Client: The target is the nitrogen fixation protein NifQ from Pseudomonadota: MTTPPLPKVPAHDAAGPVPAPPIGDGRSLLAAARDPREALTLAFAGVIGRALDAGRRPLIRGLAEADFQRLLAAFFPGAALRNGDPGQAPPDEFDELLELLLESRREPSETLTWLSHAIAAAAMRDNHLWQDLGLPNRPLLSHLMATCFPALAALNVGDMKWKKFFYRQLCERAAVPICKSPNCADCVDVADCFGHGEDAAPRP

The starting minibinder is: MRRRKMSLEELEEYLERKIRYLRKLMKIDDDFEENSELPDLSEAVNKMLMAEYGASDRARELFDELLEMKREVVEKHERKNR

Folding the sequences together gives this model.
Amino acid sequence: MTTPPLPKVPAHDAAGPVPAPPIGDGRSLLAAARDPREALTLAFAGVIGRALDAGRRPLIRGLAEADFQRLLAAFFPGAALRNGDPGQAPPDEFDELLELLLESRREPSETLTWLSHAIAAAAMRDNHLWQDLGLPNRPLLSHLMATCFPALAALNVGDMKWKKFFYRQLCERAAVPICKSPNCADCVDVADCFGHGEDAAPRP
Amino acid sequence: MRRRKMSLEELEEYLERKIRYLRKLMKIDDDFEENSELPDLSEAVNKMLMAEYGASDRARELFDELLEMKREVVEKHERKNR
């Protein structure tokens, strides 16, 4: 098996350094994209682009700058952007949704970690999720969810709109107060972690 | 899932986050033309809310709002399970 050689060495193949176009929105970011038609690329460009349009930082909420730079190198080589100061998180559903998404990744890759952050950030915004991710339609978003978060996506049996579906999932997580941490030291009551609900009231 | 005790303040903040998110959903026009499925709150949260219901006008208002939403979720789940 052979890896094809990189066909372009950017500064090597040009007559001299060519200034990258300014990155001021998602469209100009897509011009720097390795694959601008890929759903992951579109979602990252959408979240970053909407943050740029709004003058907001961080560009992808919750990502450390090093992770953001690795995302740029992988998806938008040559793009010169900074994620920005993570700041204080507002009291919203971002953290709980991010935890749900991270737990639901098909695999614990960096790419799906980055996507989990982008989705959780977009879910806090005011439009349909596919719009806030910059995707062209809901079916593409549903494909992305089924591919990247298959166990979670399978629960959306009614094909509910995604932000509404997420709301339902977050409410139901609190509806069964069972410690699901792999580390029971994080639970308030370790005994409840091992013996709650299912043992306390068996049904005849 | 991590679990810890919630104070009255933490319960109110939890309910506020849920309602704030729901209000965003309701501003999207399509939510009124599709079902509004809201699941049951956890038994622990319900128990805490019932215990604190008379202690705070804000908790009572949040509880009443979520109870209405819960009714809609139950109706939708029953239709989906057919």
């Amino acid at each position: 098996m052979t890896t094809p050689p990189l066909p372009k060495v950017p500064a090597h193949d040009a007559a001299g350094p060519v200034p990258a176009p300014p990155i001021g929105d998602g469209r100009s970011l897509l011009a720097a994209a390795r694959d601008p038609r890929e759903a992951l690329t579109l979602a990252f460009a959408g979240v970053i682009g909407r943050a740029l349009d709004a003058g907001r930082r961080p560009l992808i909420r919750g990502l450390a700058e090093a992770d953001f730079q690795r995302l740029l190198a992988a998806f938008f080589p040559g793009a010169a952007l900074r994620n920005g100061d993570p700041g204080q998180a507002p009291p919203d559903e971002f953290d709980e949704l991010l935890e749900l998404l991270l737990e639901s990744r098909r695999e614990p890759s960096e790419t799906l970690t980055w996507l989990s952050h982008a989705i959780a950030a977009a879910a806090m915004r005011d439009n349909h999720l596919w719009q806030d991710l910059g995707l062209p339609n809901r079916p593409l978003l549903s494909h992305l969810m089924a591919t990247c978060f298959p166990a979670l996506a399978a629960l959306n049996v009614g094909d509910m709109k995604w932000k509404k579906f997420f709301y339902r999932q977050l409410c139901e997580r609190a509806a069964v107060p069972i410690c699901k941490s792999p580390n029971c030291a994080d639970c308030v009551d370790v005994a409840d972690c091992f013996g709650h609900g299912e043992d306390a009231a068996p049904r005849p | 899932m991590r679990r810890r005790k919630m104070s009255l303040e933490e319960l109110e903040e939890y309910l506020e986050r849920k309602i704030r998110y729901l209000r965003k959903l309701m501003k999207i026009d399509d939510d009124f033309e599709e079902n509004s499925e809201l699941p049951d709150l956890s038994e622990a949260v319900n128990k805490m809310l019932m215990a604190e219901y008379g202690a705070s006008d804000r908790a009572r208002e949040l509880f009443d709002e979520l109870l209405e939403m819960k009714r809609e979720v139950v109706e939708k789940h029953e239709r989906k399970n057919r």

Consultant: Every structure and every change in binding discussed here is computed, not measured.

Client: What does V45L/E52K do to the binder?

Consultant: Computed binding goes up, making this the working design. Neither position touches the target steadily, before or after, so the effect may be indirect. The binder shifts: its Asp29 and Glu37 gain salt bridges to target Lys164, and its Ile28 gains a backbone hydrogen bond to target His128.

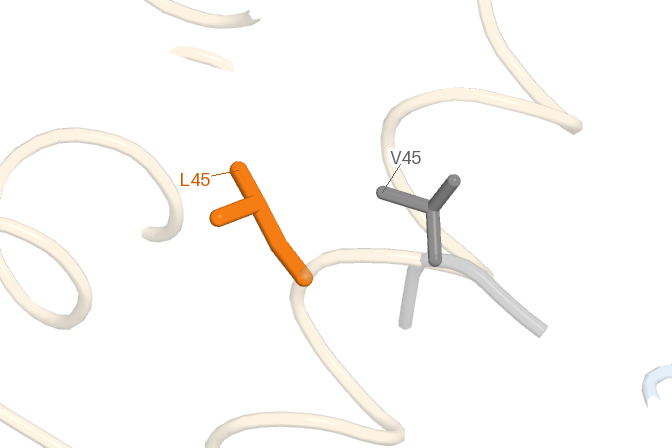
V45L, old binder overlaid on the new pose, with the old side chain gray, the new one orange and no target residue (otherwise blue) close enough to draw. Only one of the repeated predictions is pictured each time, with dashes for its possible hydrogen bonds; the discussion ignores those that don't recur across predictions.

Client: How about R2L/R20Y?

Consultant: Predicted affinity falls. Binder position 2 has no steady contact either way. In the first helix, Arg20 hydrogen-bonds to the backbone of target Pro91, whereas Tyr20 bonds to and rests against target Glu93 in a different pose. That exchange may be a poor one.

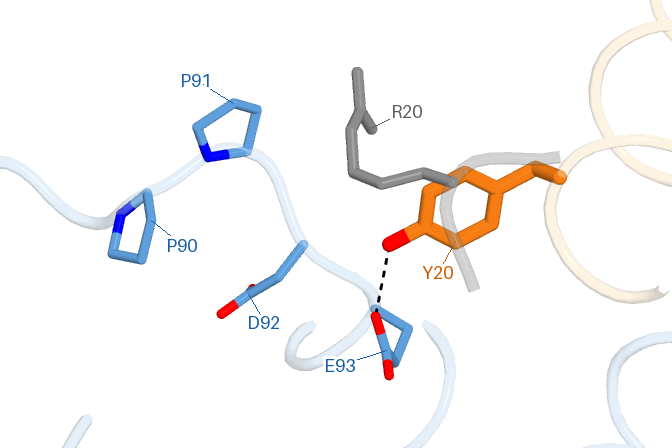
R20Y beside target Pro91, Asp92 and Glu93.

Client: And K18N/I28H?

Consultant: It is expected to hurt badly. Binder Lys18 forms salt bridges with target Glu93 and Glu96, while Ile28 lies against target Asn127 and His128. The variant cannot be placed reliably, so its contacts are unknown, but a short, neutral asparagine could not keep those salt bridges.

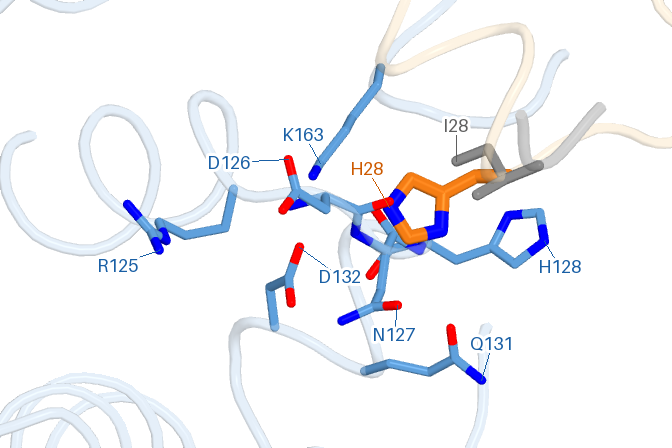
I28H, overlaid on the earlier pose, near target Asp126, Asn127 and His128.

Client: What happens with R20D/K47I?

Consultant: Computed binding drops sharply, leaving no trustworthy pose. Aspartate lacks the hydrogen-bond donors that binder Arg20 offers target Pro91, and brings negative charge toward an acidic loop. Lys47, in the binder's second helix, leans on target Phe194, so either edit could be responsible.

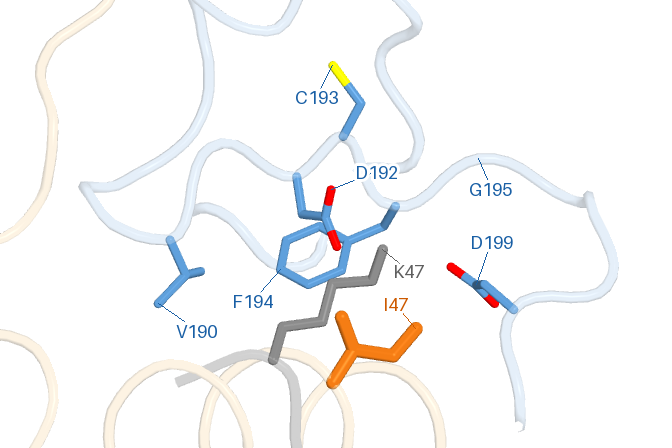
K47I, overlaid on the earlier pose, near target Cys193 and Phe194.

Client: What does the trial of R20W/I28Y show?

Consultant: It is predicted to destabilize the complex greatly, and the binder's position becomes uncertain. Bulky rings may fit poorly where its Arg20 reaches target Pro91 and its Ile28 meets the target's His128 loop.

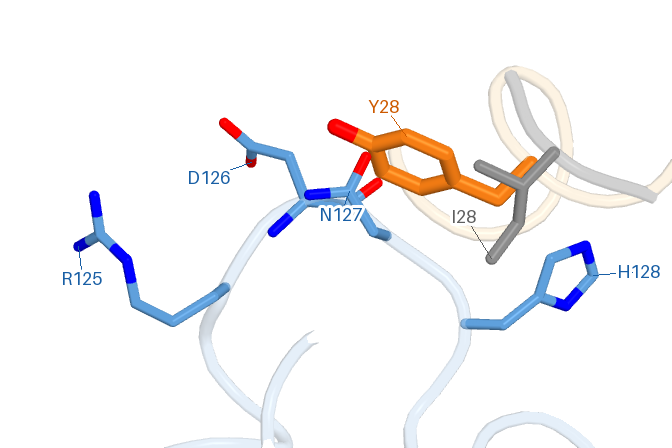
I28Y, overlaid on the earlier pose, near target Asn127 and His128.

Client: How does L22M/D40I compare?

Consultant: It is inferior by the score. Binder Leu22 sits against target Tyr167, but in the variant's different pose Met22 only grazes target Cys171. Binder position 40 also loses its contact with target Ile178. Both losses could matter.

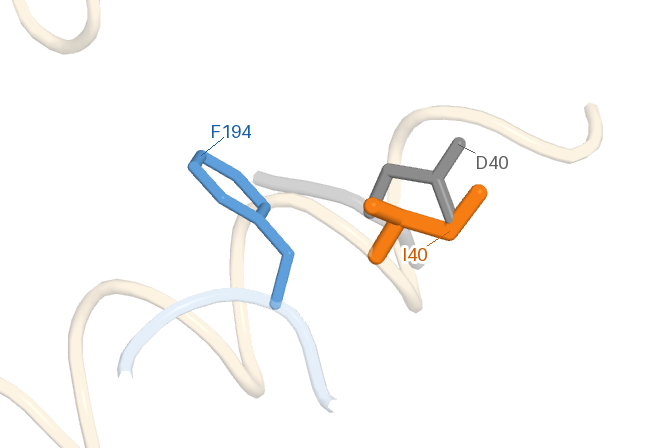
D40I, old binder overlaid on the new pose, with target Phe194.

Client: What about E37A/D40E?

Consultant: Predicted affinity falls steeply, with no dependable placement. Alanine cannot make the salt bridges from binder Glu37 to target Lys164 and Arg168, and lengthening binder Asp40 may disturb its fit against target Ile178. This trial cannot separate the two.

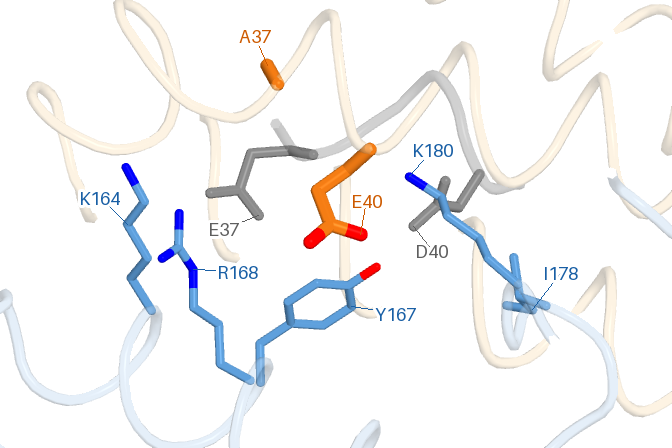
E37A/D40E, overlaid on the earlier pose, near target Lys164, Arg168 and Ile178.

Client: And L8P/Y21F?

Consultant: The pair is far inferior by the score, and its pose is unresolved. Binder Tyr21 nestles among target Glu93, Met124, Lys163 and Tyr167, hydrogen-bonding to the Lys163 backbone. Phenylalanine keeps the ring but lacks the hydroxyl. Binder Leu8 has no steady contact, though proline could disrupt its helix.

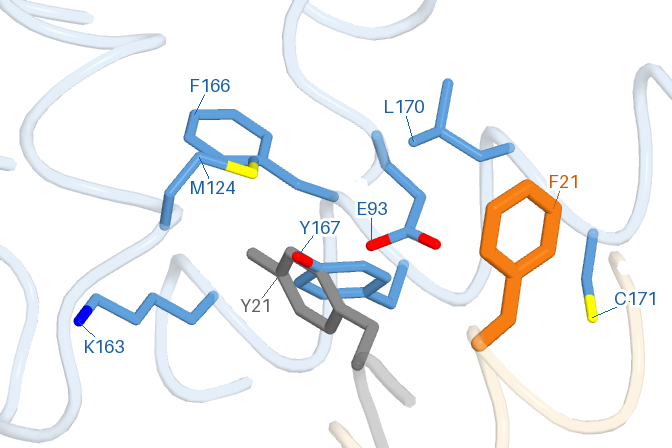
Y21F with target Glu93, Met124, Lys163 and Tyr167.

Client: What comes of R3S/Y21Q?

Consultant: Computed binding goes down a long way, and no reliable pose emerges. Binder Arg3 only brushes target Ala175, so I suspect position 21 more. Glutamine can hydrogen-bond, but lacks tyrosine's broad aromatic surface.

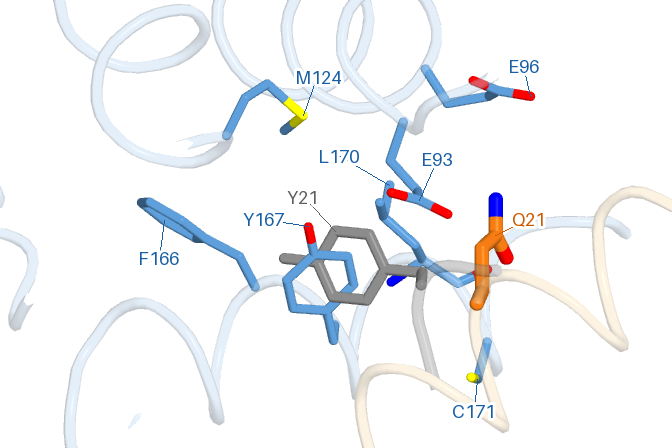
Y21Q with target Glu93, Met124 and Tyr167.

Client: How does R3F/Y21F fare?

Consultant: It is expected to hurt severely, again leaving the pose in doubt. The binder risks only a glancing contact at Arg3, but loses the Tyr21 hydroxyl once more. Together, these trials suggest that both ring and hydroxyl matter, although none changes Tyr21 alone.

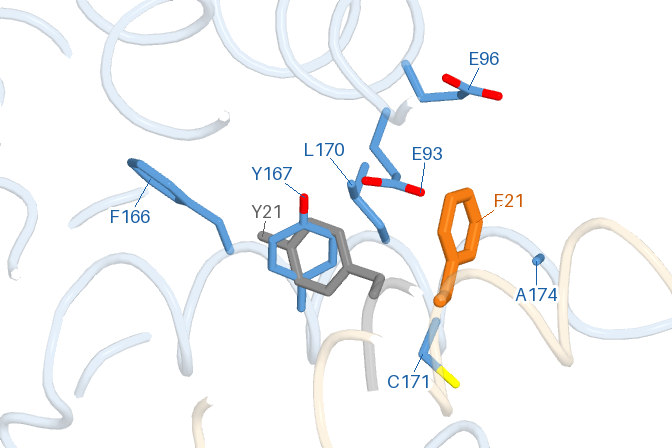
Y21F with target Glu93, Tyr167 and Leu170.

Client: What is the effect of M1F/I28S?

Consultant: Predicted affinity plunges, and the binder has no clear placement. Its Met1 makes no steady contact, which points toward position 28. Small, polar serine would offer target Asn127 and His128 much less surface than isoleucine does.

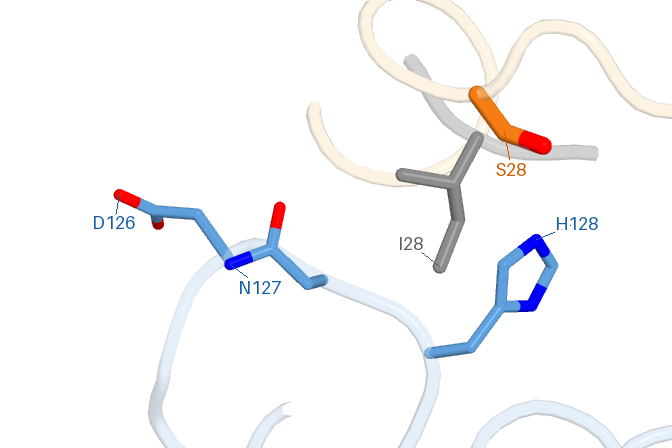
I28S, overlaid on the earlier pose, near target Asp126, Asn127 and His128.

Client: And L22R/D31S?

Consultant: That is predicted to destabilize the complex substantially, with no credible pose. Arginine puts a long, charged chain where binder Leu22 meets target Tyr167. As with methionine, losing leucine's compact fit may be costly. Binder Asp31 has only a faint contact with target Lys164, though serine also removes a charge complementary to it.

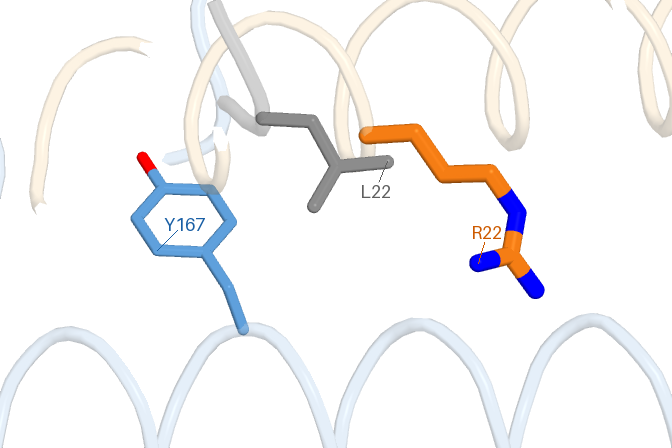
L22R beside target Tyr167.

Client: What does E43D/K47L give?

Consultant: Computed binding goes down heavily, and the new contacts cannot be trusted. Binder Glu43 and Lys47 both touch target Phe194, and Glu43 sits near the like-charged target Asp199. Aspartate keeps that charge with less reach, while leucine shortens position 47. The contacts do not readily explain so large a loss.

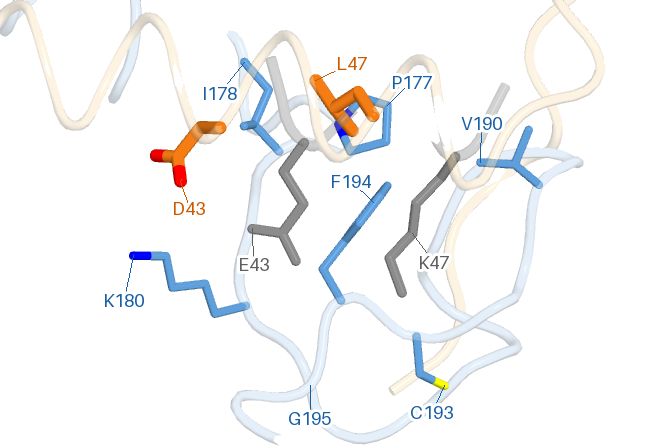
E43D/K47L, overlaid on the earlier pose, near target Ile178, Cys193 and Phe194.

Client: How about L25E/I28K?

Consultant: It is expected to hurt greatly, and no convincing pose is found. Binder Leu25 lies against target Lys163, Lys164 and Tyr167. Those lysines might seem to invite glutamate, but their long hydrocarbon stems also suit leucine. Replacing both Leu25 and Ile28 with charged residues probably spoils the nonpolar packing.

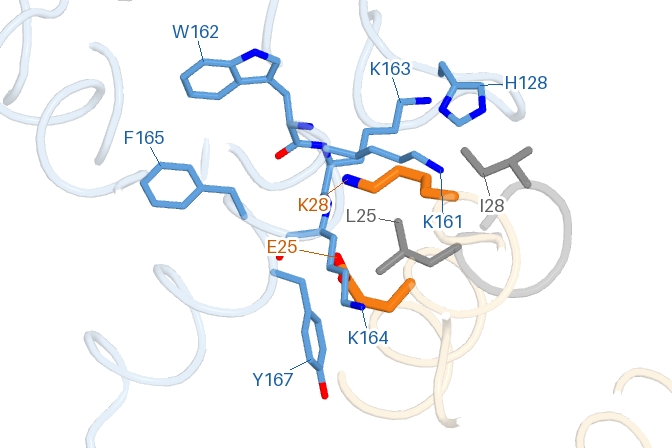
L25E/I28K, overlaid on the earlier pose, near target His128, Lys163, Lys164 and Tyr167.

Client: And E37R/E43V?

Consultant: Predicted affinity rises sharply, and this becomes the working design. Neither new residue touches the target steadily. Binder position 37 gives up its salt bridges to target Lys164 and Arg168, so these are evidently dispensable here. Val43 loses the contact with target Phe194 but removes the like charge near target Asp199, which may help.

The pose shifts too. Binder Tyr14 gains a hydrogen bond to target Glu96, Lys18 gains a backbone hydrogen bond to target Glu93, and Tyr21 trades its bond to the target's Lys163 backbone for one to Ala123. The gain may come from this reseating, and neither edit can take sole credit.

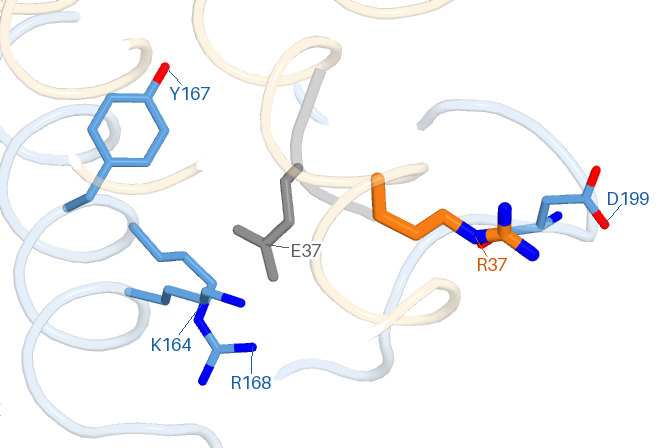
E37R with target Lys164, Tyr167, Arg168 and Asp199.

Client: Which design is best overall?

Consultant: The one carrying V45L/E52K and E37R/E43V, far superior to the start by the score and with a confidently predicted interface: MRRRKMSLEELEEYLERKIRYLRKLMKIDDDFEENSRLPDLSVALNKMLMAKYGASDRARELFDELLEMKREVVEKHERKNR

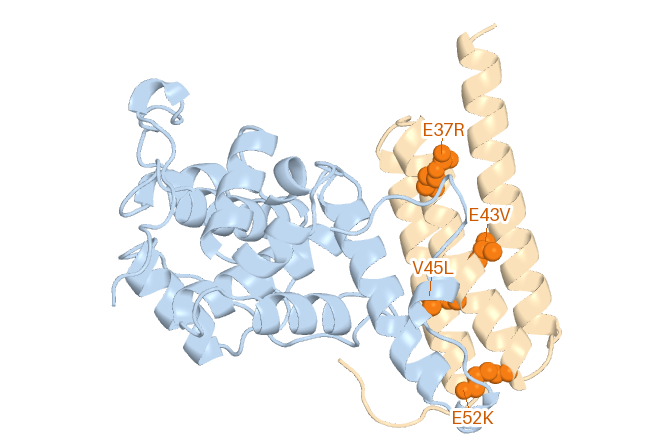
The final complex, target pale blue and binder pale orange, with side chains that differ from the start as orange spheres.

Client: So what does this target want from a binder?

Consultant: The predictions favor a first helix that meets the target's acidic patch with positive charges and hydrogen-bond donors: Lys18 for target Glu93 and Glu96, Tyr14 for Glu96, Arg20 for the Pro91 backbone and Lys24 for Asp126. They also favor tyrosine at binder position 21, with nonpolar Leu22, Leu25 and Ile28 covering target Tyr167 and the His128 loop.

Further along, binder Asp29, Asp31 and Glu34 pair with target Lys161 or Lys164. In the final pose, the second helix lays Leu41, Leu45 and Met48 across the target's hydrophobic surface around Cys171, Ile178 and Phe194.

The predictions argue against replacing Tyr21, making Ile28 polar or aromatic, adding charge at binder positions 22 and 25, or giving up Lys18 or Arg20. An acid at binder position 43 may also be best avoided. Since every trial pairs two edits, each of these single-position lessons remains an inference.